# Side-chain preferences in a minibinder designed against FlhC

A tryptophan, with its broad indole ring, stands among the leucines and tyrosines of a largely helical site on FlhC, the flagellar transcriptional regulator of Cupriavidus sp. USMAA2-4. This protein, or possibly one domain of it, is the target of a 94-residue minibinder. Every structure and binding effect described here is predicted by computation, not measured.

Target sequence: MQASELRRQKLDHARVLGEMGARAITMVSATDIRTSDARTLYKQLNDNQPSPSGQTPHSLEWYIERPSRQFHASLLLSLYKLALQNGIAHSQAFVWTYHTYYWLYRGKKEAPGTASQRIINTERAFYLIRRAKDLYGNSPTSHGEKIAVQECKLCGAEILTFAHEANFVCSVCAGGHSD

Starting binder: SDLEGLEDFAKIVADLIVKVVDVTEDNGGTRNPSEVRRRVRKAAEKVKNSAVKKLFRSLFIILAGDDDAIEYLKDLVKDNGDSEAFEDEIEKAE

This is the structural model for those sequences.
């Protein structure tokens, strides 16, 4: 791919992220475009308003503090792994992952319940996906407060949760009724 | 372009999710884990790539654990799903 085509692709992906609510710092971090280009894109998409500033996410515990966050985070991680297995390059896989998640939860205003809404924004999704290699490769001897993807012993589902010694069972398998 | 690929990938994932939701809904809302596992296994039988099959099982279980998300996703995919595109993309992953 020629350098000019790669630059245009990065700008196209940054625009997609902006259309899905990304602020300029997230566009830069996810697509490696220039800061000035990201600020211009943000203004174009947001009625000429400047991109907000503020802290970026830095806590893995946030994703498992509530069941809905845990399910959405586990979904994002699974979509990312699936994108990589479909041959999407690492540099692009986040955009594909979040676009899929956004599409699944595309913001119908009368969607039922808070759990059915898009509760993980682009910034929190990017932080999570940036950690994916560590989350999938975490040591089984980690301290109990360490957070990682664990495979359910009974169904094989991969869920973001507290690290456990070899016996993780997901809430679906643990909470089911034996009939 | 790349943007067309993004849309196609999203539709393929949505089609897979529809199949998972249909499997779980046929239980009349039961949360019996052995029935969920059996139906997920049966729904995944058409997936040829073994690594992709495992990831789709994960997606099935994640969504089955969130009843509100299942209902919302059913409505979304009902408008936009395409099961034939799903099978083509699975074969490409191998």
């Amino acid at each position: 791919m020629q350098a000019s085509e790669l630059r245009r692709q990065k700008l196209d992906h940054a625009r997609v992220l902006g259309e899905m609510g990304a602020r300029a710092i997230t566009m830069v971090s996810a697509t490696d475009i220039r800061t000035s280009d990201a600020r211009t894109l943000y203004k174009q998409l947001n009625d000429n308003q400047p991109s907000p500033s503020g802290q970026t996410p830095h806590s893995l515990e946030w994703y498992i503090e509530r069941p809905s966050r845990q399910f959405h985070a586990s979904l994002l991680l699974s979509l990312y792994k699936l994108a990589l297995q479909n041959g999407i390059a690492h540099s692009q896989a986040f955009v594909w992952t979040y676009h899929t998640y956004y599409w699944l939860y595309r913001g119908k205003k009368e969607a039922p319940g808070t759990a059915s809404q898009r509760i993980i924004n682009t910034e929190r999704a990017f932080y999570l996906i940036r950690r994916a290699k560590d989350l999938y490769g975490n040591s089984p001897t980690s301290h109990g407060e360490k957070i990682a993807v664990q495979e359910c012993k009974l169904c094989g589902a991969e869920i973001l949760t507290f690290a456990h010694e070899a016996n993780f069972v997901c809430s679906v398998c643990a909470g089911g009724h034996s009939d | 372009s790349d943007l067309e690929g993004l849309e196609d990938f999203a539709k393929i994932v949505a089609d897979l999710i529809v199949k998972v939701v249909d499997v779980t809904e046929d239980n009349g809302g039961t949360r019996n884990p052995s029935e969920v596992r059996r139906r997920v296994r049966k729904a995944a039988e058409k997936v040829k790539n073994s690594a992709v099959k495992k990831l789709f099982r994960s997606l099935f279980i994640i969504l089955a654990g969130d009843d509100d998300a299942i209902e919302y996703l059913k409505d979304l995919v009902k408008d936009n799903g395409d099961s034939e595109a799903f099978e083509d993309e699975i074969e490409k992953a191998e």

Each trial introduces mutations into the current lead, the best binder so far, and is judged against it. The starting binder is the first lead, although it cannot be placed reliably on the target.

## 1. A69->P + L73->E

The predicted verdict on A69->P + L73->E is that binding worsens. Both positions lie in the binder's fourth helix. Proline can disrupt a helix and glutamate replaces a nonpolar group with a charge, but without a reliable complex neither explanation can be checked.

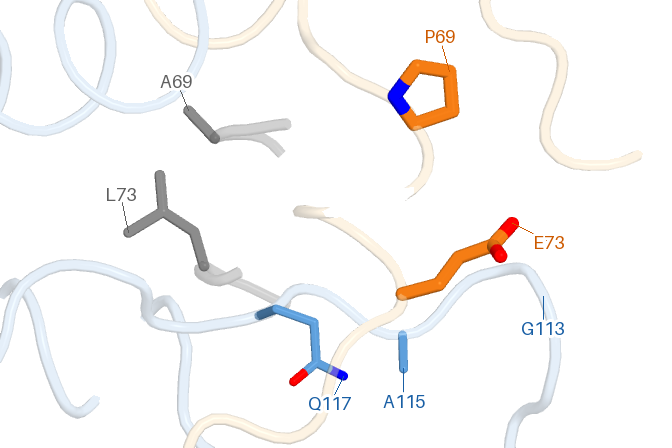
A69->P + L73->E near target G113, A115 and Q117, with the old binder overlaid on the new pose; old side chains are gray, new ones orange and target residues blue. Here and below, any dashes link polar atoms that lie close in one sampled model; the discussion ignores those that don't recur across predictions.

## 2. K54->Y + L55->Y

For K54->Y + L55->Y, the computed effect on binding is unfavorable. Adjacent aromatic rings replace a positive charge and a leucine in the third helix. Placement remains uncertain, so no contact explains the decline.

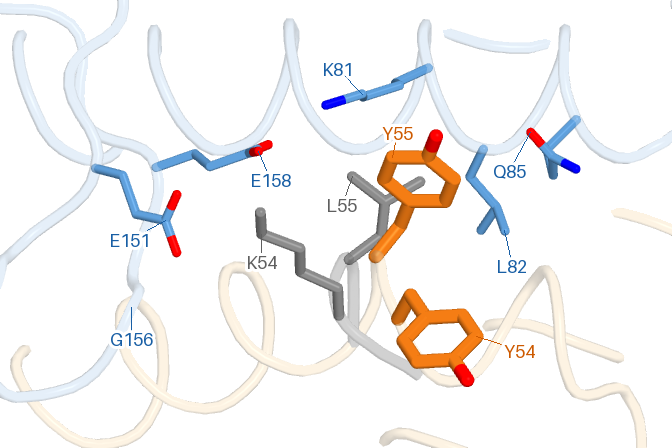
K54->Y + L55->Y with target K81, L82, Q85, E151 and E158.

## 3. A69->S + N80->H

Introduced into the current lead, A69->S + N80->H produces essentially no net change in predicted binding. The fourth helix acquires a hydroxyl and an imidazole, yet still no dependable interface emerges. The pair is not retained.

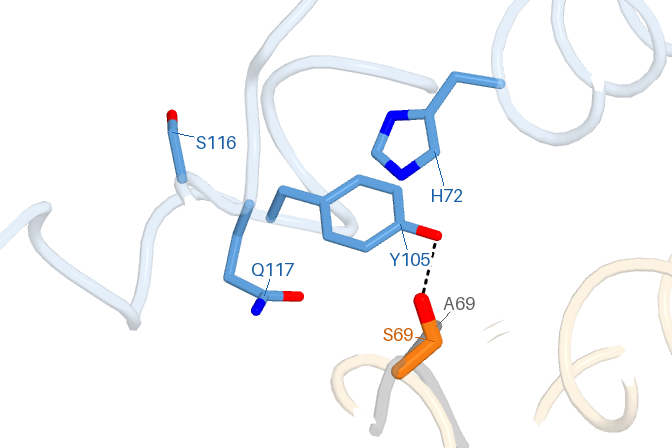
A69->S with target H72, Y105, S116 and Q117.

## 4. D2->F

Computationally, the binder carrying D2->F binds less well than the current lead. An aromatic ring replaces an acid in the N-terminal loop. The complex is too uncertain to show why this is unhelpful.

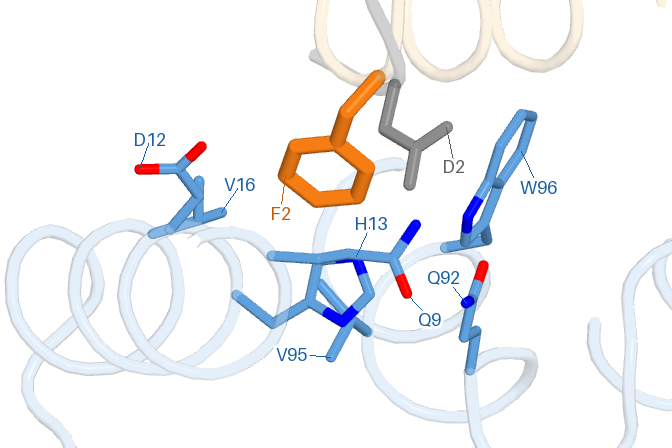
D2->F with target residues including H13, Q92 and W96.

## 5. L3->E + F9->H

As a result of L3->E + F9->H, predicted affinity falls. Both mutations make the first helix more polar. They may remove useful hydrophobic surface, although neither binder has a trustworthy pose to support that inference.

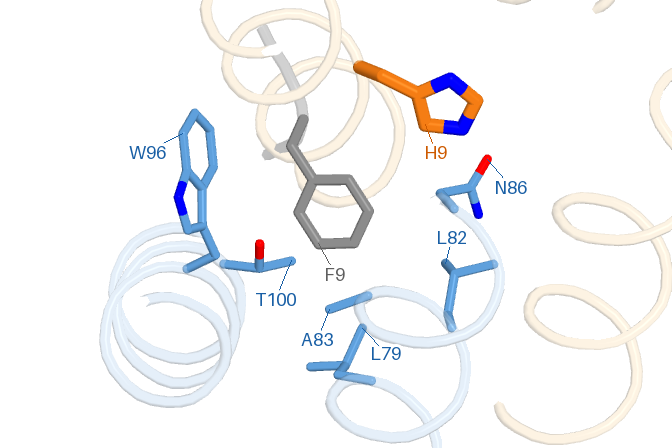
F9->H with target L79, L82, A83, N86, W96 and T100.

## 6. S58->Y

With S58->Y in the binder, modelled binding worsens. A small hydroxyl side chain in the third helix becomes a bulky phenol. Crowding is conceivable, but the contacts remain unresolved, and the starting binder stays the lead.

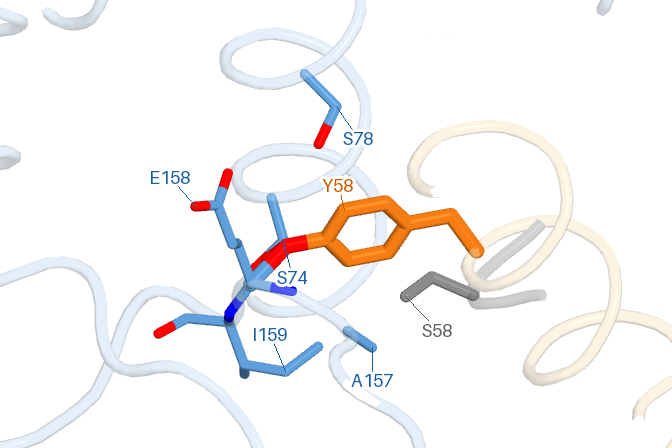
S58->Y near target S74, S78, A157, E158 and I159, with the old binder overlaid on the new pose.

## 7. S1->M + E94->A

The effect of S1->M + E94->A is predicted to be favorable for binding. A credible complex now appears, in which binder M1 lies against target Q92 and W96, while binder A94 also meets W96. Nonpolar groups at both termini plausibly suit the indole better than a hydroxyl and a carboxylate. Their contributions cannot be separated, and both are carried forward.

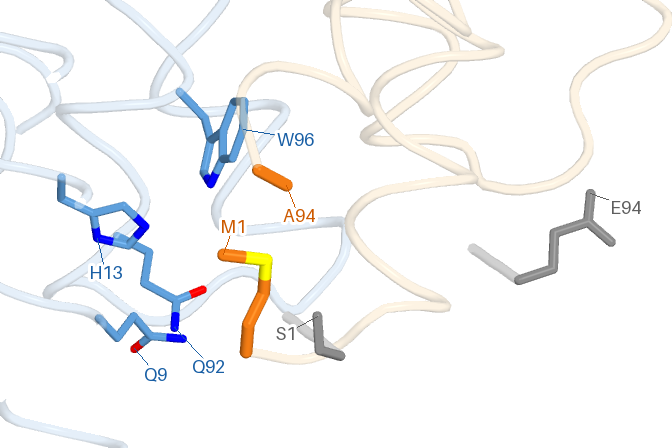
S1->M + E94->A near target Q9, H13, Q92 and W96, with the old binder overlaid on the new pose.

## 8. F86->V

Introduced into the current lead, F86->V produces a gain in computed binding. This residue of the fifth helix rests against target W103 both before and after mutation. The smaller valine may fit more comfortably beside the indole, though the unchanged contact does not establish this. The variant becomes the current lead.

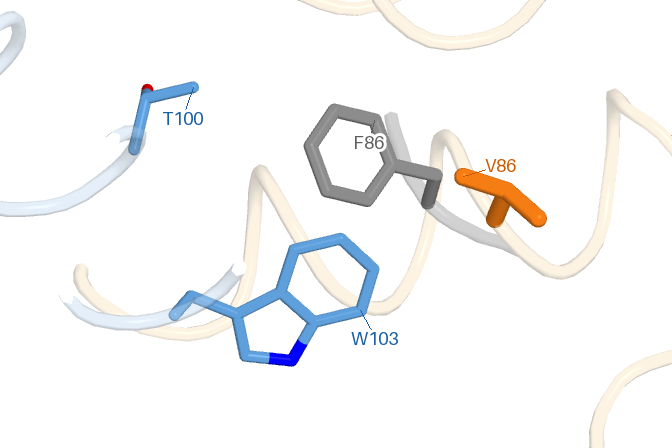
F86->V with target T100 and W103.

## 9. L63->Q

In the calculations, the binder carrying L63->Q binds far less well than the current lead. The leucine, in the third helix, touches target L75, whereas glutamine hydrogen-bonds to target Y105. The pose also shifts: binder F9 moves from target T100 to W96, V13 reaches T100, L55 trades K81 for S78, and L59 leaves S78. The new hydrogen bond apparently cannot compensate for the lost nonpolar fit.

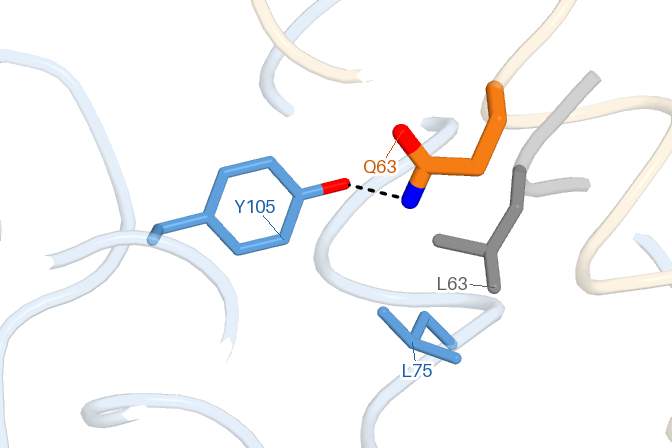
L63->Q with target L75 and Y105.

## 10. D2->L + R37->D

As a result of D2->L + R37->D, much predicted affinity is lost. In the lead, binder D2 only grazes target G87 and Q92, while R37, in the second helix, lies along target L154, C155 and C173. The variant has no reliable placement. Losing arginine's long chain is a plausible cause, but replacing D2 was also unfavorable in trial 4.

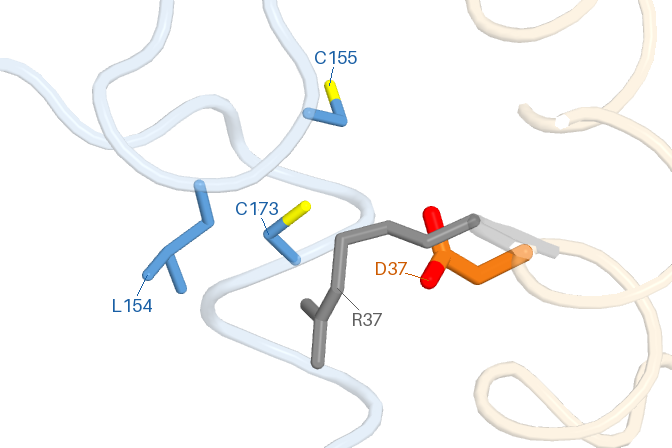
R37->D with target L154, C155 and C173.

## 11. D8->M + L63->E

The computed verdict on D8->M + L63->E is that binding worsens sharply. Binder D8, in the first helix, had brushed target N86, and L63 had met target L75; now the complex is no longer well defined. A charge beside L75 would be costly, consistent with the glutamine result, though the methionine may contribute.

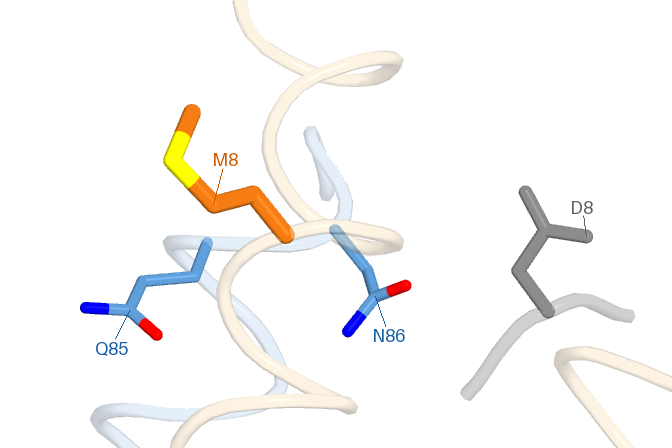
D8->M near target Q85 and N86, with the variant overlaid on the earlier design's pose.

## 12. A69->V

For A69->V, the predicted effect on binding is about neutral. Valine, like alanine, sits against target Y105, and elsewhere binder S34 gains a hydrogen bond to target D179. There seems to be room for the larger side chain but little reward for it, and the lead keeps alanine.

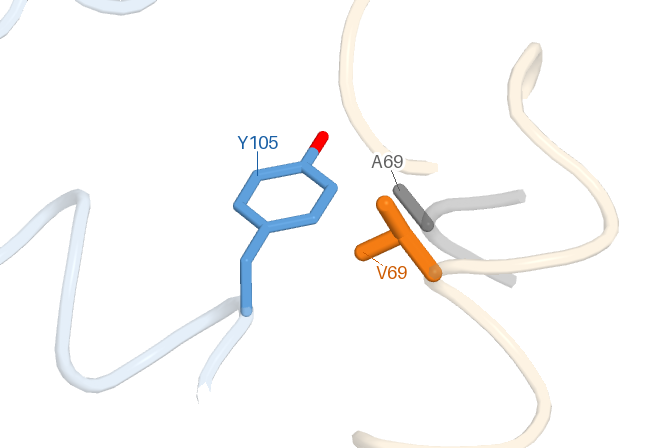
A69->V with target Y105.

## 13. L63->I + A69->P

Introduced into the current lead, L63->I + A69->P produces a large loss in modelled binding. The original residues contact target L75 and Y105 respectively, but the variant cannot be positioned with confidence. Isoleucine stays nonpolar while branching closer to the backbone, and proline lacks a backbone hydrogen-bond donor. Either could disturb the local geometry.

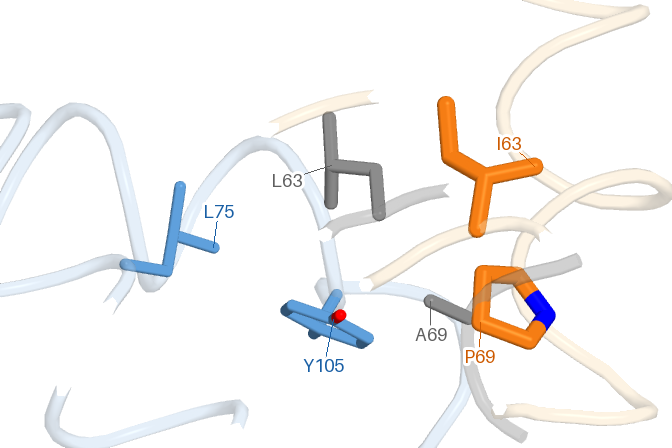
L63->I + A69->P with target L75 and Y105.

## 14. R37->E + K54->R

Computationally, the binder carrying R37->E + K54->R compares unfavorably with the current lead. E37 keeps only a faint contact with target L154 and loses C155 and C173. Binder K54 had formed salt bridges with target E151 and E158, whereas R54 sits near the like charge of target K81. Binder L55 and L59 also lose contacts, although V13 reaches target L79. Both mutations are suspect, and conserving a charge evidently need not conserve its partners.

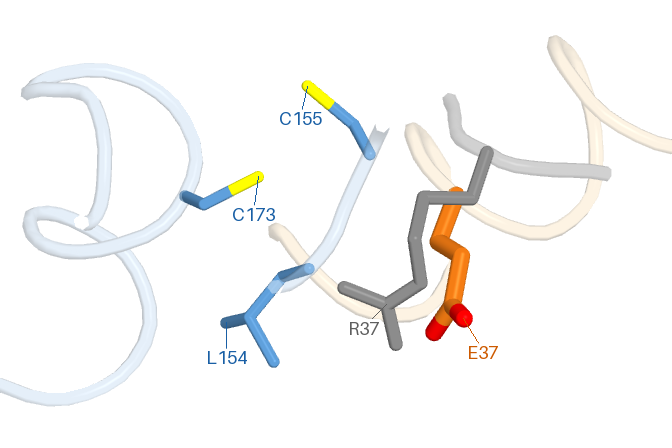
R37->E with target L154, C155 and C173.

## 15. M1->S + A93->L

As a result of M1->S + A93->L, predicted affinity drops steeply. Binder M1 had touched target Q92 and W96, and A93, in the fifth helix, had touched W96 and H99. Neither replacement holds a persistent contact. The pose shifts, and among other changes binder A94 leaves W96 and I90 loses its backbone hydrogen bond to H99. Leucine may be too large here, but the return to serine prevents a firm attribution.

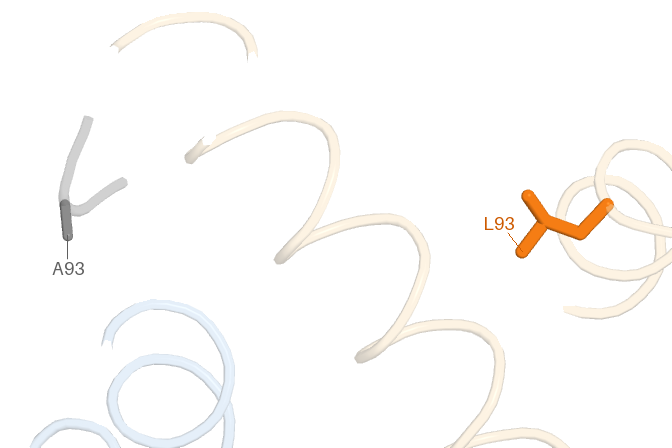
A93->L, with the old binder overlaid on the new pose and no target residue close enough to be drawn.

## 16. R57->K + Y72->H

With R57->K + Y72->H in the binder, predicted binding improves greatly. In the fourth helix, binder Y72 had rested on target K108. Histidine instead hydrogen-bonds to the backbone of target W103, L104 and R106 and nestles against L104 and G107. In the third helix, R57 had only skimmed target C155, K57 has no lasting contact, and L55 gains contact with target S78.

The compact imidazole, able to donate and accept hydrogen bonds, seems well suited to the backbone where this target helix ends. It is the likelier source of the gain, though it is not tested alone. Both mutations enter the current lead.

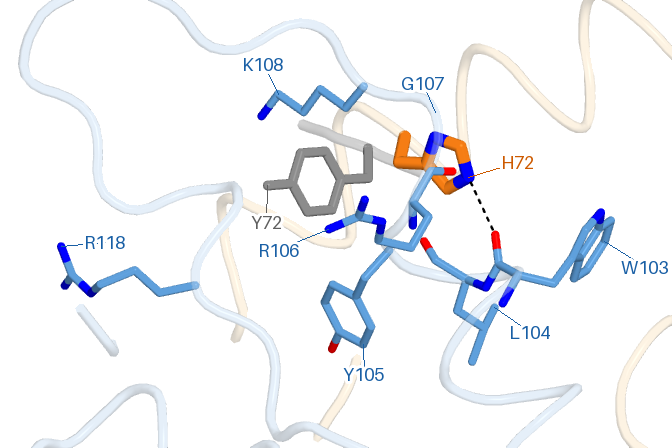
Y72->H with target W103, L104, Y105, R106, G107, K108 and R118.

## 17. L55->V + I61->L

The computed effect of L55->V + I61->L is unfavorable for binding. In the third helix, V55 keeps target S78 and L82 but loses K81, while L61 keeps target A157 and V172 but loses C155. Elsewhere, binder D8 leaves target N86, L59 leaves S78, and H72 loses its hydrogen bond to W103. Both replacements are hydrophobic, suggesting that length and branching matter too. Neither is kept.

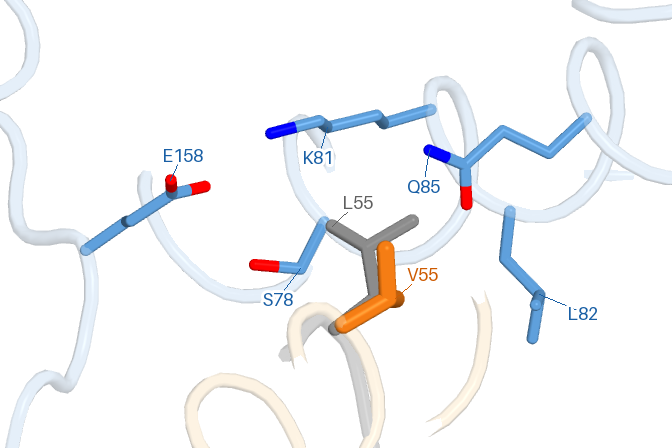
L55->V with target S78, K81, L82, Q85 and E158.

## The resulting design and what FlhC favors

The best design is that of trial 16, carrying S1->M + R57->K + Y72->H + F86->V + E94->A. It has a confidently modelled interface and is predicted to bind far better than the starting binder.

Final binder: MDLEGLEDFAKIVADLIVKVVDVTEDNGGTRNPSEVRRRVRKAAEKVKNSAVKKLFKSLFIILAGDDDAIEHLKDLVKDNGDSEAVEDEIEKAA

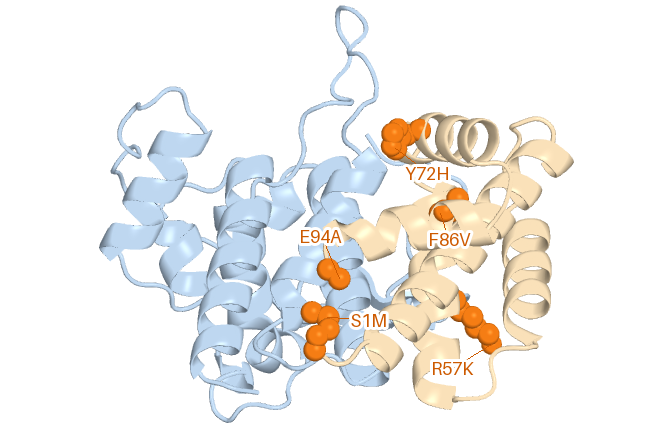
The whole final complex, with the target pale blue, the binder pale orange and side chains that differ from the start as orange spheres.

The predictions favor a mostly nonpolar interface. Binder I17, L76, V86, E89 and I90 surround target W103, with valine preferred to phenylalanine at 86. Binder L6, A93 and A94 meet target W96, where small nonpolar residues appear suitable at 93 and 94. Methionine at binder position 1 accompanied a gain, although it is not among the final contacts.

Binder F9, L55, L59, I62 and L63 cover the target helix bearing L75, L79 and L82, while I61 meets target C155, A157 and V172, and R37 lies along the cysteines C155 and C173. Aromatic or aliphatic side chains of the existing shapes, with a long chain at 37, appear to suit these surfaces.

Polar groups are favored where they have specific partners: binder H72 at the backbone of target W103, L104 and R106, K54 at target E151 and E158, S58 at the backbone of E158, and D66 at target H72 and Y105.

The predictions argue most directly against glutamine at binder position 63 and, with less structural support, tyrosine at 58 and phenylalanine at 2. Evidence from paired mutations also discourages acids at 37 and 63, proline at 69, leucine at 93, and seemingly conservative exchanges at 54, 55, 61 and 63.